Q: The target is an SDR family oxidoreductase from Streptomyces.

Target sequence: GRGVRFNTVAPGPVYTRPEARDLFDALAETTAIKRAAEPEEIAEVVAFLVSPKAGYITGATVAVDGGRTAI

Starting binder: SLNIILYGFTVKAANKAVRKAKAAMRAATLAGQKELDIDITVFNDKGVSEKDIESYLEERLEEAYDDVLEEFGLDEEDGLDVDITIIIPNAN

Co-folded model of the target and the binder:
Amino acid sequence: GRGVRFNTVAPGPVYTRPEARDLFDALAETTAIKRAAEPEEIAEVVAFLVSPKAGYITGATVAVDGGRTAI
Amino acid sequence: SLNIILYGFTVKAANKAVRKAKAAMRAATLAGQKELDIDITVFNDKGVSEKDIESYLEERLEEAYDDVLEEFGLDEEDGLDVDITIIIPNAN
């Protein structure tokens, strides 16, 4: 085996609770995209990072935040 | 894959998470599995440095992995492939 591979995902706001949508919409104003992510959008990044296709990615922090940290 | 959630980051909580991950590594090795994916979600409401969270977990989990290899008399080439994703919601 290859041993252990570590990566970090830093999500922005995520629509995790339908009853709290106003909160997530307010947080979404801090993003460039002006919306929170759906949970599936974060899950797809995690799935890619653990796949063999991402084998050259290790020790990375991947911001999945609608561009929040870029503005 | 194994999903571990920490509500706040303390050494006690992190060590418990590492023990859970180590047990899963051991079980996967016993079952003859080739790979194990572990997601560790840290709700960092107390603002512990993200670098400190990452470094602590990485070091302890590498130690756990090495311990499991030693338990089974395996080297890294013959051992389990472990992919660890640390997820820190609402970072900053």

All structures and binding changes here are computed predictions, with nothing measured in the lab.

The first round makes L80M, V82P and T85Y in the binder. Loop residue Leu80 grazes target Gly3. In the third strand, Val82 forms backbone hydrogen bonds with target Gly3 and Arg5, and Thr85 rests on target Val46. Is this likely to harm binding?

A: Yes, likely harmful, so the starting design remains the baseline. No reliable complex is predicted. Proline lacks the backbone NH used in strand pairing, which makes V82P a suspect, though the substitutions aren't separated.

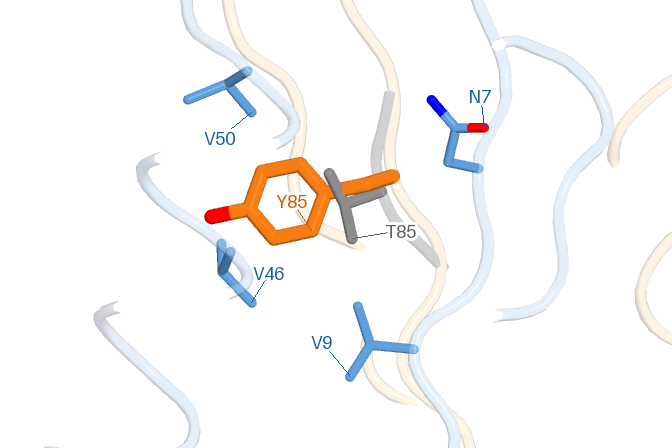
T85Y near target Asn7, Val9, Val46 and Val50, with the old side chain gray, the new one orange and target residues blue. Throughout, dashed lines are the polar contacts of just the one model drawn; the text follows the consensus of the predictions, so the two can differ.

Q: Next are E54T, G79N and V82E. The binder's Glu54, in its second helix, hydrogen-bonds to target Thr8, loop residue Gly79 brushes target Gly1, and Val82 lies against target Val4. Is predicted binding up, down or flat?

A: Down, with no dependable pose, and the baseline stays. A charge beside greasy Val4 may be unwelcome, or threonine may be too short to reach Thr8.

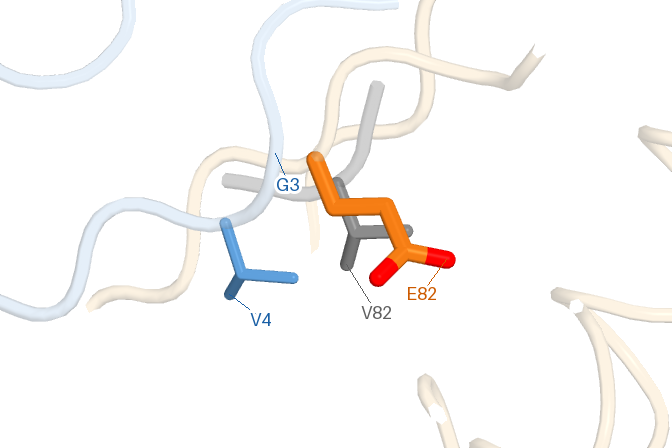
V82E beside target Gly3 and Val4.

Q: Binder Ile87, in the third strand, sits against target Pro11. Tell me plainly whether I87M is predicted to help or harm binding.

A: It harms, and is dropped. The binder no longer finds a convincing placement. Isoleucine's branched side chain favors a strand, and flexible methionine may support this one less well.

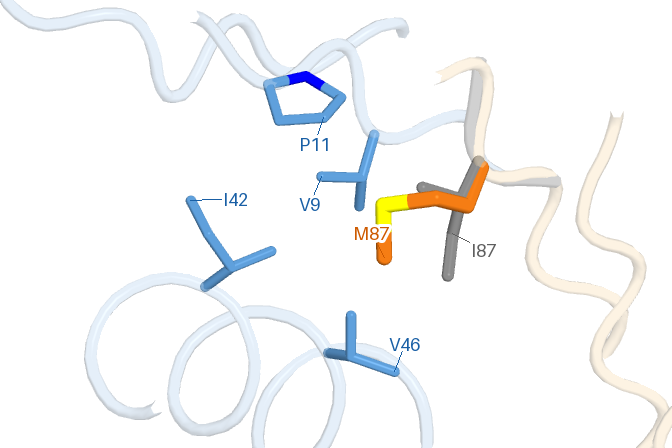
I87M with target Val9, Pro11, Ile42 and Val46.

Q: Binder Leu2, in a loop, has no lasting contact with the target. Is L2P likely to be harmful?

A: No, likely beneficial by a large margin, and it becomes the baseline. Pro2 makes no steady contact either, though binder Asp81 now packs against target Arg2. The contacts don't explain a gain this large.

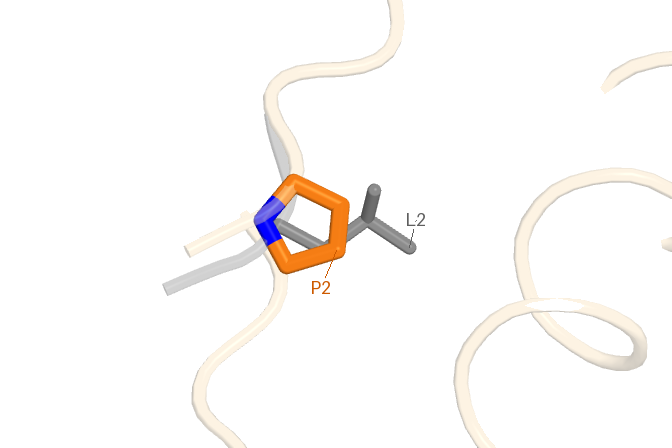
L2P, with no target residue near enough to draw.

Q: Now D81W, I87E and P89I, all in the third strand. Binder Asp81 touches target Gly1 and Arg2 and hydrogen-bonds to the latter's backbone. Ile87 packs against target Pro11, which Pro89 only skims. Up, down or flat in the prediction?

A: Sharply down, so none is kept. No credible pose emerges. Tryptophan may disrupt the polar contact at Arg2, while glutamate seems a poor partner for nonpolar Pro11.

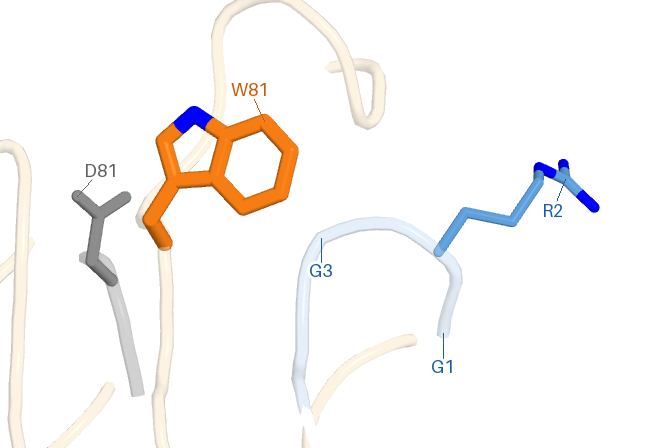
D81W with target Gly1, Arg2 and Gly3.

Q: Take E76K, D83E and I87E. The binder's loop residue Glu76 contacts target Gly1, Arg2 and Gly3, Asp83 forms salt bridges with target Arg2 and Arg5, and Ile87 meets Pro11. Do these help or harm predicted binding?

A: They harm it badly, again without a trustworthy pose, and the baseline holds. Lysine may be repelled by Arg2. I87E is shared with the previous round, which is suggestive but doesn't isolate it.

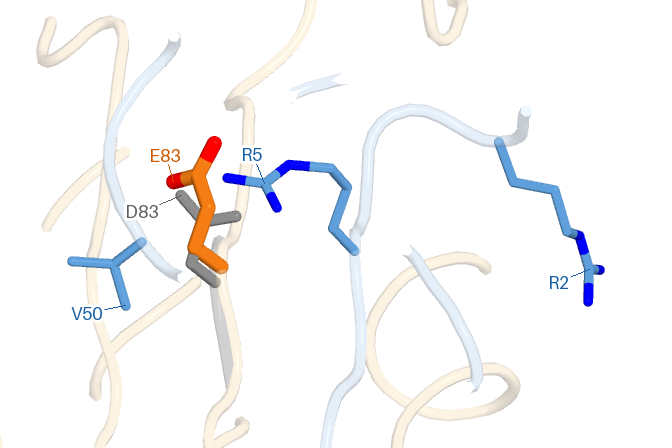
D83E with target Arg2, Arg5 and Val50.

Q: What about E76A, I84F and I86L? Binder Glu76 lies against target Arg2 and Gly3. Ile84 and Ile86 pair with the target's strand through their backbones, the former covering target Val4 and Phe6, the latter Thr8. Likely harmful?

A: No, likely beneficial, and all three enter the baseline. Ala76 keeps only a backbone bond to target Gly1. Phe84 retains isoleucine's contacts, and Leu86 reaches Phe6 as well as Thr8. Binder Leu57 also meets Phe6, while binder Glu62 leaves it and Val82 loses its packing on Val4. Better nonpolar coverage of Phe6 may be the reason, though no single substitution can claim it.

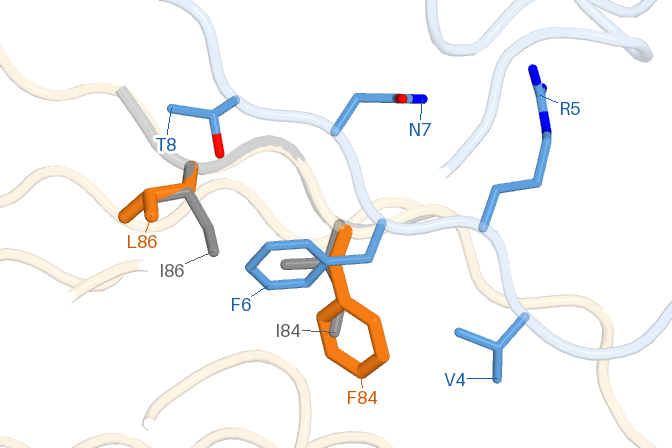
I84F and I86L along target Val4, Arg5, Phe6, Asn7 and Thr8.

Q: Binder Asp83 bridges to target Arg2 and Arg5 and touches Val50. After D83E alone, is modelled binding up, down or flat?

A: Flat, so Asp83 stays. Glu83 keeps the Arg5 salt bridge and the Val50 contact but loses Arg2, and binder Asp81 slips off target Gly1. Either acid seems able to serve Arg5.

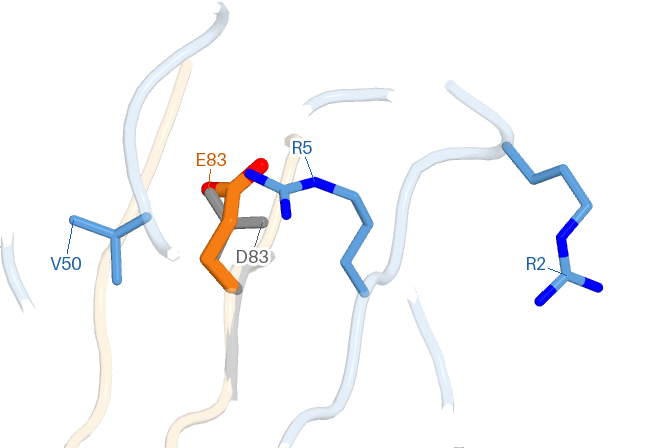
D83E among target Arg2, Arg5 and Val50.

Q: Next come E77H, F84W and I88M. The binder's loop residue Glu77 has a backbone bond to target Gly1, Phe84 covers target Val4 and Phe6, and Ile88, in the same strand, packs against target Thr8. Plainly, is the prediction help or harm?

A: Considerable harm, and they are discarded. Their backbone bonds survive, but Trp84 loses Val4 and Met88 loses Thr8. Strand pairing apparently needs well-fitting side chains on top of it.

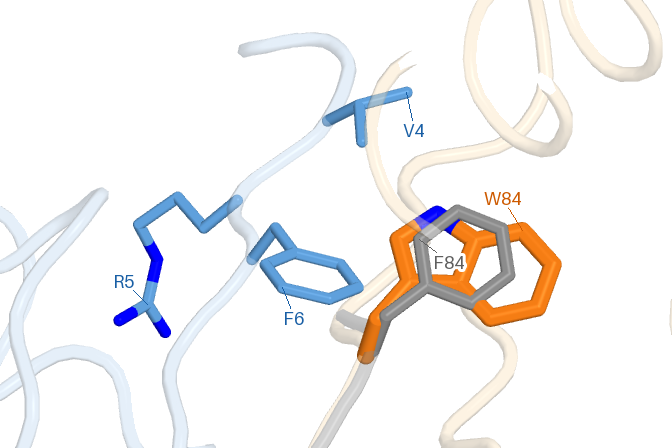
F84W over target Val4, Arg5 and Phe6.

Q: In the binder's second strand, Asp37 touches Val50 on a target helix, and Asp39 just reaches neighboring Val46. Are D37E and D39L likely to be harmful?

A: Yes, likely harmful, leaving the baseline unchanged. Glu37 still meets Val50, Leu39 packs against Val46, and binder Glu54 gains packing on target Thr61. However, binder Thr85 loses Val46, so leucine may simply displace a useful contact.

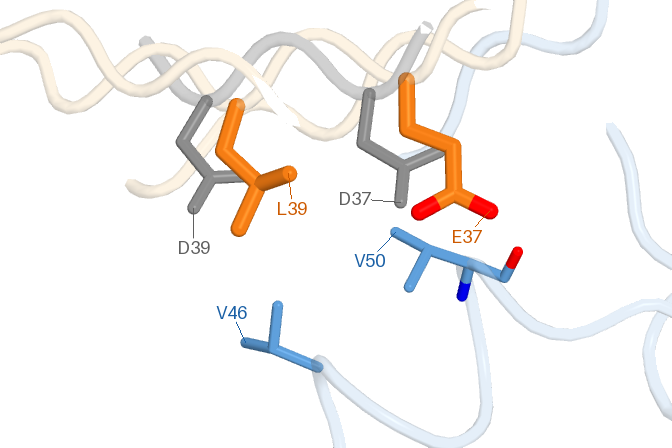
D39L and D37E facing target Val46 and Val50.

Q: Then E58R and P89F. Binder Glu58, in the second helix, leans on target Phe6, and Pro89 hardly reaches target Pro11. Is expected binding up, down or flat?

A: Up, and both join the baseline. Arg58 stays against Phe6, and Phe89 now packs on Pro11. Binder Ile87 gains target Val46, while Leu57 lets go of Phe6. Arginine can interact favorably with an aromatic ring, and aromatic rings stack well on proline, so either could contribute.

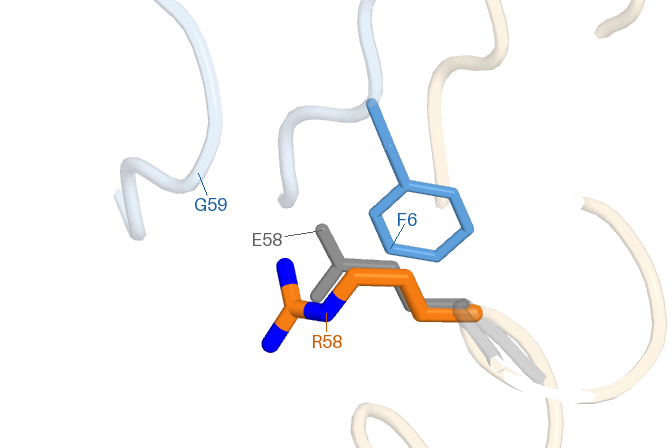
E58R near target Phe6 and Gly59.

Q: Consider D78A, T85E and N92Q. The binder's loop residues Asp78 and Asn92 lightly touch target Gly1 and Arg68 respectively, and Thr85 sits on target Val46. Do the predictions say they help or harm?

A: They harm severely and aren't adopted. Gln92 gains hydrogen bonds to target Arg68 and the Pro11 backbone, but Ala78 has no steady contact and Glu85 shifts from Val46 to Val50. A charge against that nonpolar helix face may outweigh the new bonds.

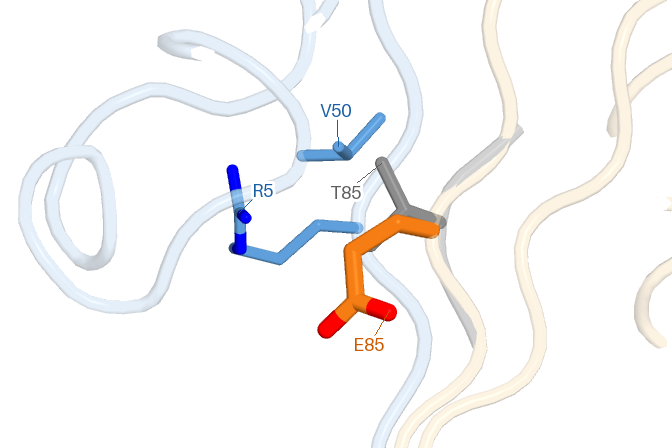
T85E with target Arg5 and Val50, the old binder laid onto the new pose.

Q: Now E50K, F84I and L86K. Binder Glu50, in the second helix, grazes target Ala10 and Thr61. Phe84 covers target Val4 and Phe6, and Leu86 covers Phe6 and Thr8. Is harm likely?

A: Yes, likely very harmful, with no reliable pose, so the baseline stands. Removing the ring at 84 while putting a charge at 86 could spoil the packing around Phe6, though E50K may share the blame.

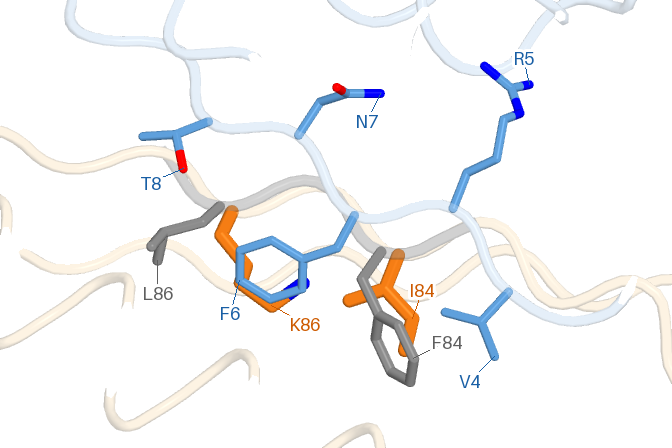
L86K and F84I by target Val4 through Thr8, the variant laid onto the earlier design's pose.

Q: Binder Thr85 rests against target Val46. With T85Y by itself, is predicted binding up, down or flat?

A: Far down, and Thr85 stays. Tyr85 contacts target Leu49 and Val50 instead of Val46, and binder Asp83 loses Val50. The ring seems too bulky for threonine's spot. This substitution may also have contributed to the first round's result.

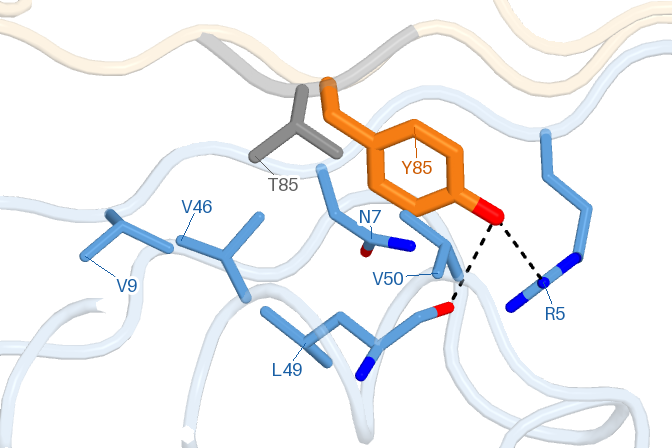
T85Y amid target Arg5, Asn7, Val9, Val46, Leu49 and Val50.

Q: Next, L86Q, I87V and I88V. Binder Leu86 packs against target Phe6 and Thr8, Ile87 against Pro11 and Val46, and Ile88 against Thr8. Tell me plainly what is predicted, help or harm.

A: Harm, so none carries forward. Gln86 keeps its packing and adds a hydrogen bond to Thr8, but Val87 loses Val46 and Val88 loses Thr8. Binder Glu54 also gives up its packing on Thr8 and its bond to target Thr61, and meets Phe6 along with binder Leu57. The valines may be too short to fill the interface.

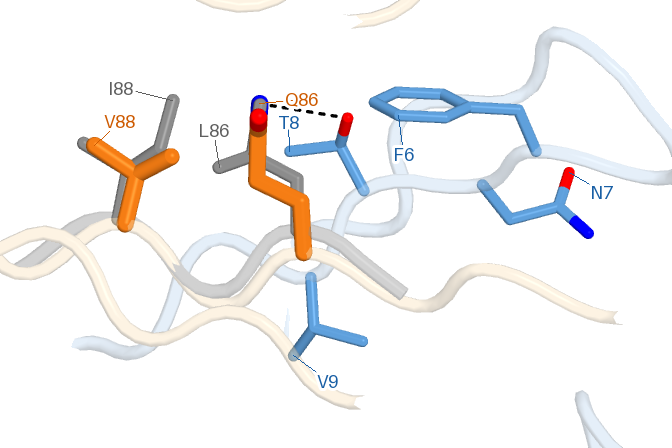
L86Q and I88V along target Phe6, Asn7, Thr8 and Val9.

Q: R58E and F84I restore starting residues. Binder Arg58 and Phe84 both touch target Phe6, and Phe84 also touches Val4. Are these likely to be harmful?

A: Yes, likely very harmful, and the baseline keeps both residues. Glu58 and Ile84 reach the same partners, binder Leu57 returns to Phe6, and binder Ala76 loses its backbone bond to target Gly1. These shifts explain little. Arginine, phenylalanine or both may simply suit Phe6 better.

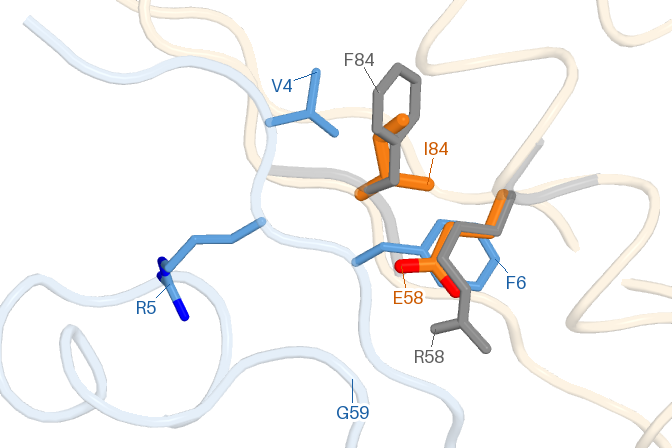
F84I and R58E with target Val4, Arg5, Phe6 and Gly59.

Q: Binder Leu86 lies over target Phe6 and Thr8, with backbone bonds to Asn7 and Val9. Up, down or flat for computed binding after L86N?

A: Flat, so Leu86 remains. Asn86 preserves those contacts and hydrogen-bonds to Thr8, while binder Leu57 meets Phe6. The position evidently accepts a neutral polar residue, which hints that the valines mattered more than L86Q in their shared round.

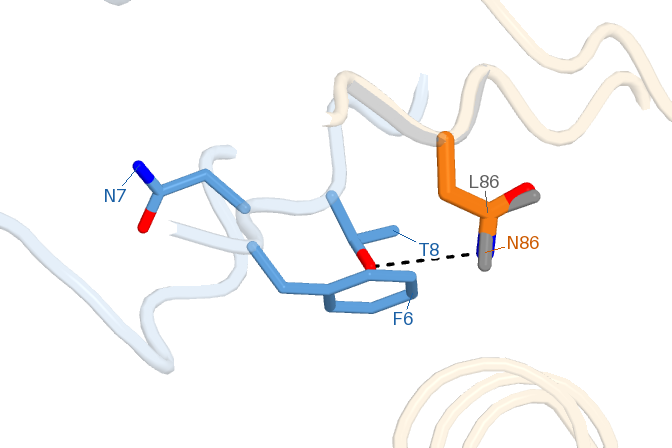
L86N with target Phe6, Asn7 and Thr8.

Q: The binder's loop residue Leu80 only brushes target Gly3. Is L80V expected to help or harm?

A: Neither, really, and it isn't kept. Val80 brushes Gly3 in the same way, so this side chain probably adds little to the interface.

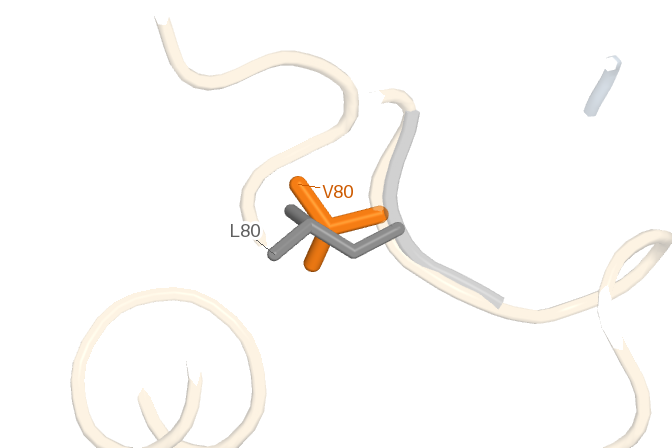
L80V, with no target residue within drawing distance.

Q: Now E54Q, Y65R and A76Y. In the binder's second helix, Glu54 hydrogen-bonds to target Thr8 and Thr61, and Tyr65 covers target Gly3 and Val4. Ala76 has a backbone bond to target Gly1. Is this likely to harm binding?

A: Yes, likely by a lot, and the baseline is retained. Gln54 trades its hydrogen bonds for packing on target Phe6, while Arg65 and Tyr76 make no lasting contact. Binder Glu77 and Asp81 lose Gly1, and Asp81 also loses its bond to the Arg2 backbone. The start of the target chain appears to come loose, though no one substitution can be blamed.

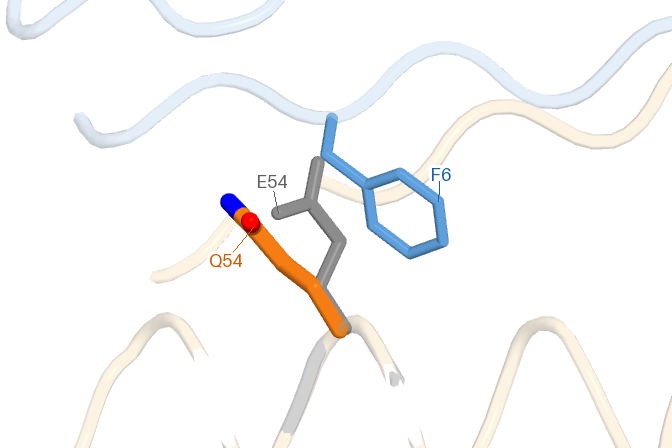
E54Q near target Phe6, the old binder laid onto the new pose.

Q: Which design comes out best overall?

A: The one carrying L2P, E58R, E76A, I84F, I86L and P89F. Its interface is confidently modelled, and its predicted binding is far better than the starting design's.

Final binder: SPNIILYGFTVKAANKAVRKAKAAMRAATLAGQKELDIDITVFNDKGVSEKDIESYLRERLEEAYDDVLEEFGLDAEDGLDVDFTLIIFNAN

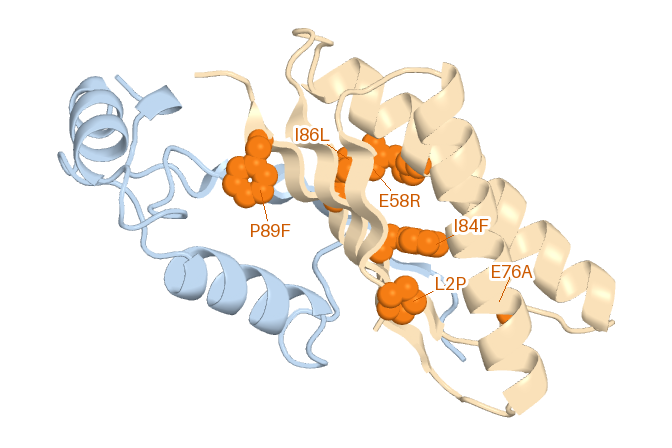
The final complex, with the target pale blue, the binder pale orange and side chains that differ from the start as orange spheres.

Q: What does this target want from a binder?

A: The predictions favor a strand that pairs with target Gly3 through Val9, using the backbones of binder positions 82, 84, 86 and 88. Around target Val4, Phe6 and Thr8, the best combination has binder Phe84, Ile88 and either leucine or asparagine at 86. The binder's helix adds Arg58, Leu61 and Tyr65 over that surface, with Glu54 bonding to target Thr8 and Thr61.

On the strand's other face, the predictions favor an acid at 83 for target Arg5, a compact threonine at 85 for Val46, and Ile87 and Phe89 against Pro11. Binder Asp81 and the loop backbone at 76 and 77 hold the start of the target chain. Pro2 is favored too, for reasons the contacts don't reveal.

The clearest things to avoid are tyrosine at 85 and methionine at 87, each predicted to hurt on its own. Combined substitutions also caution against proline at 82, charges at 82 or 85 through 87, replacing Phe84, and shortening the isoleucines at 87 and 88.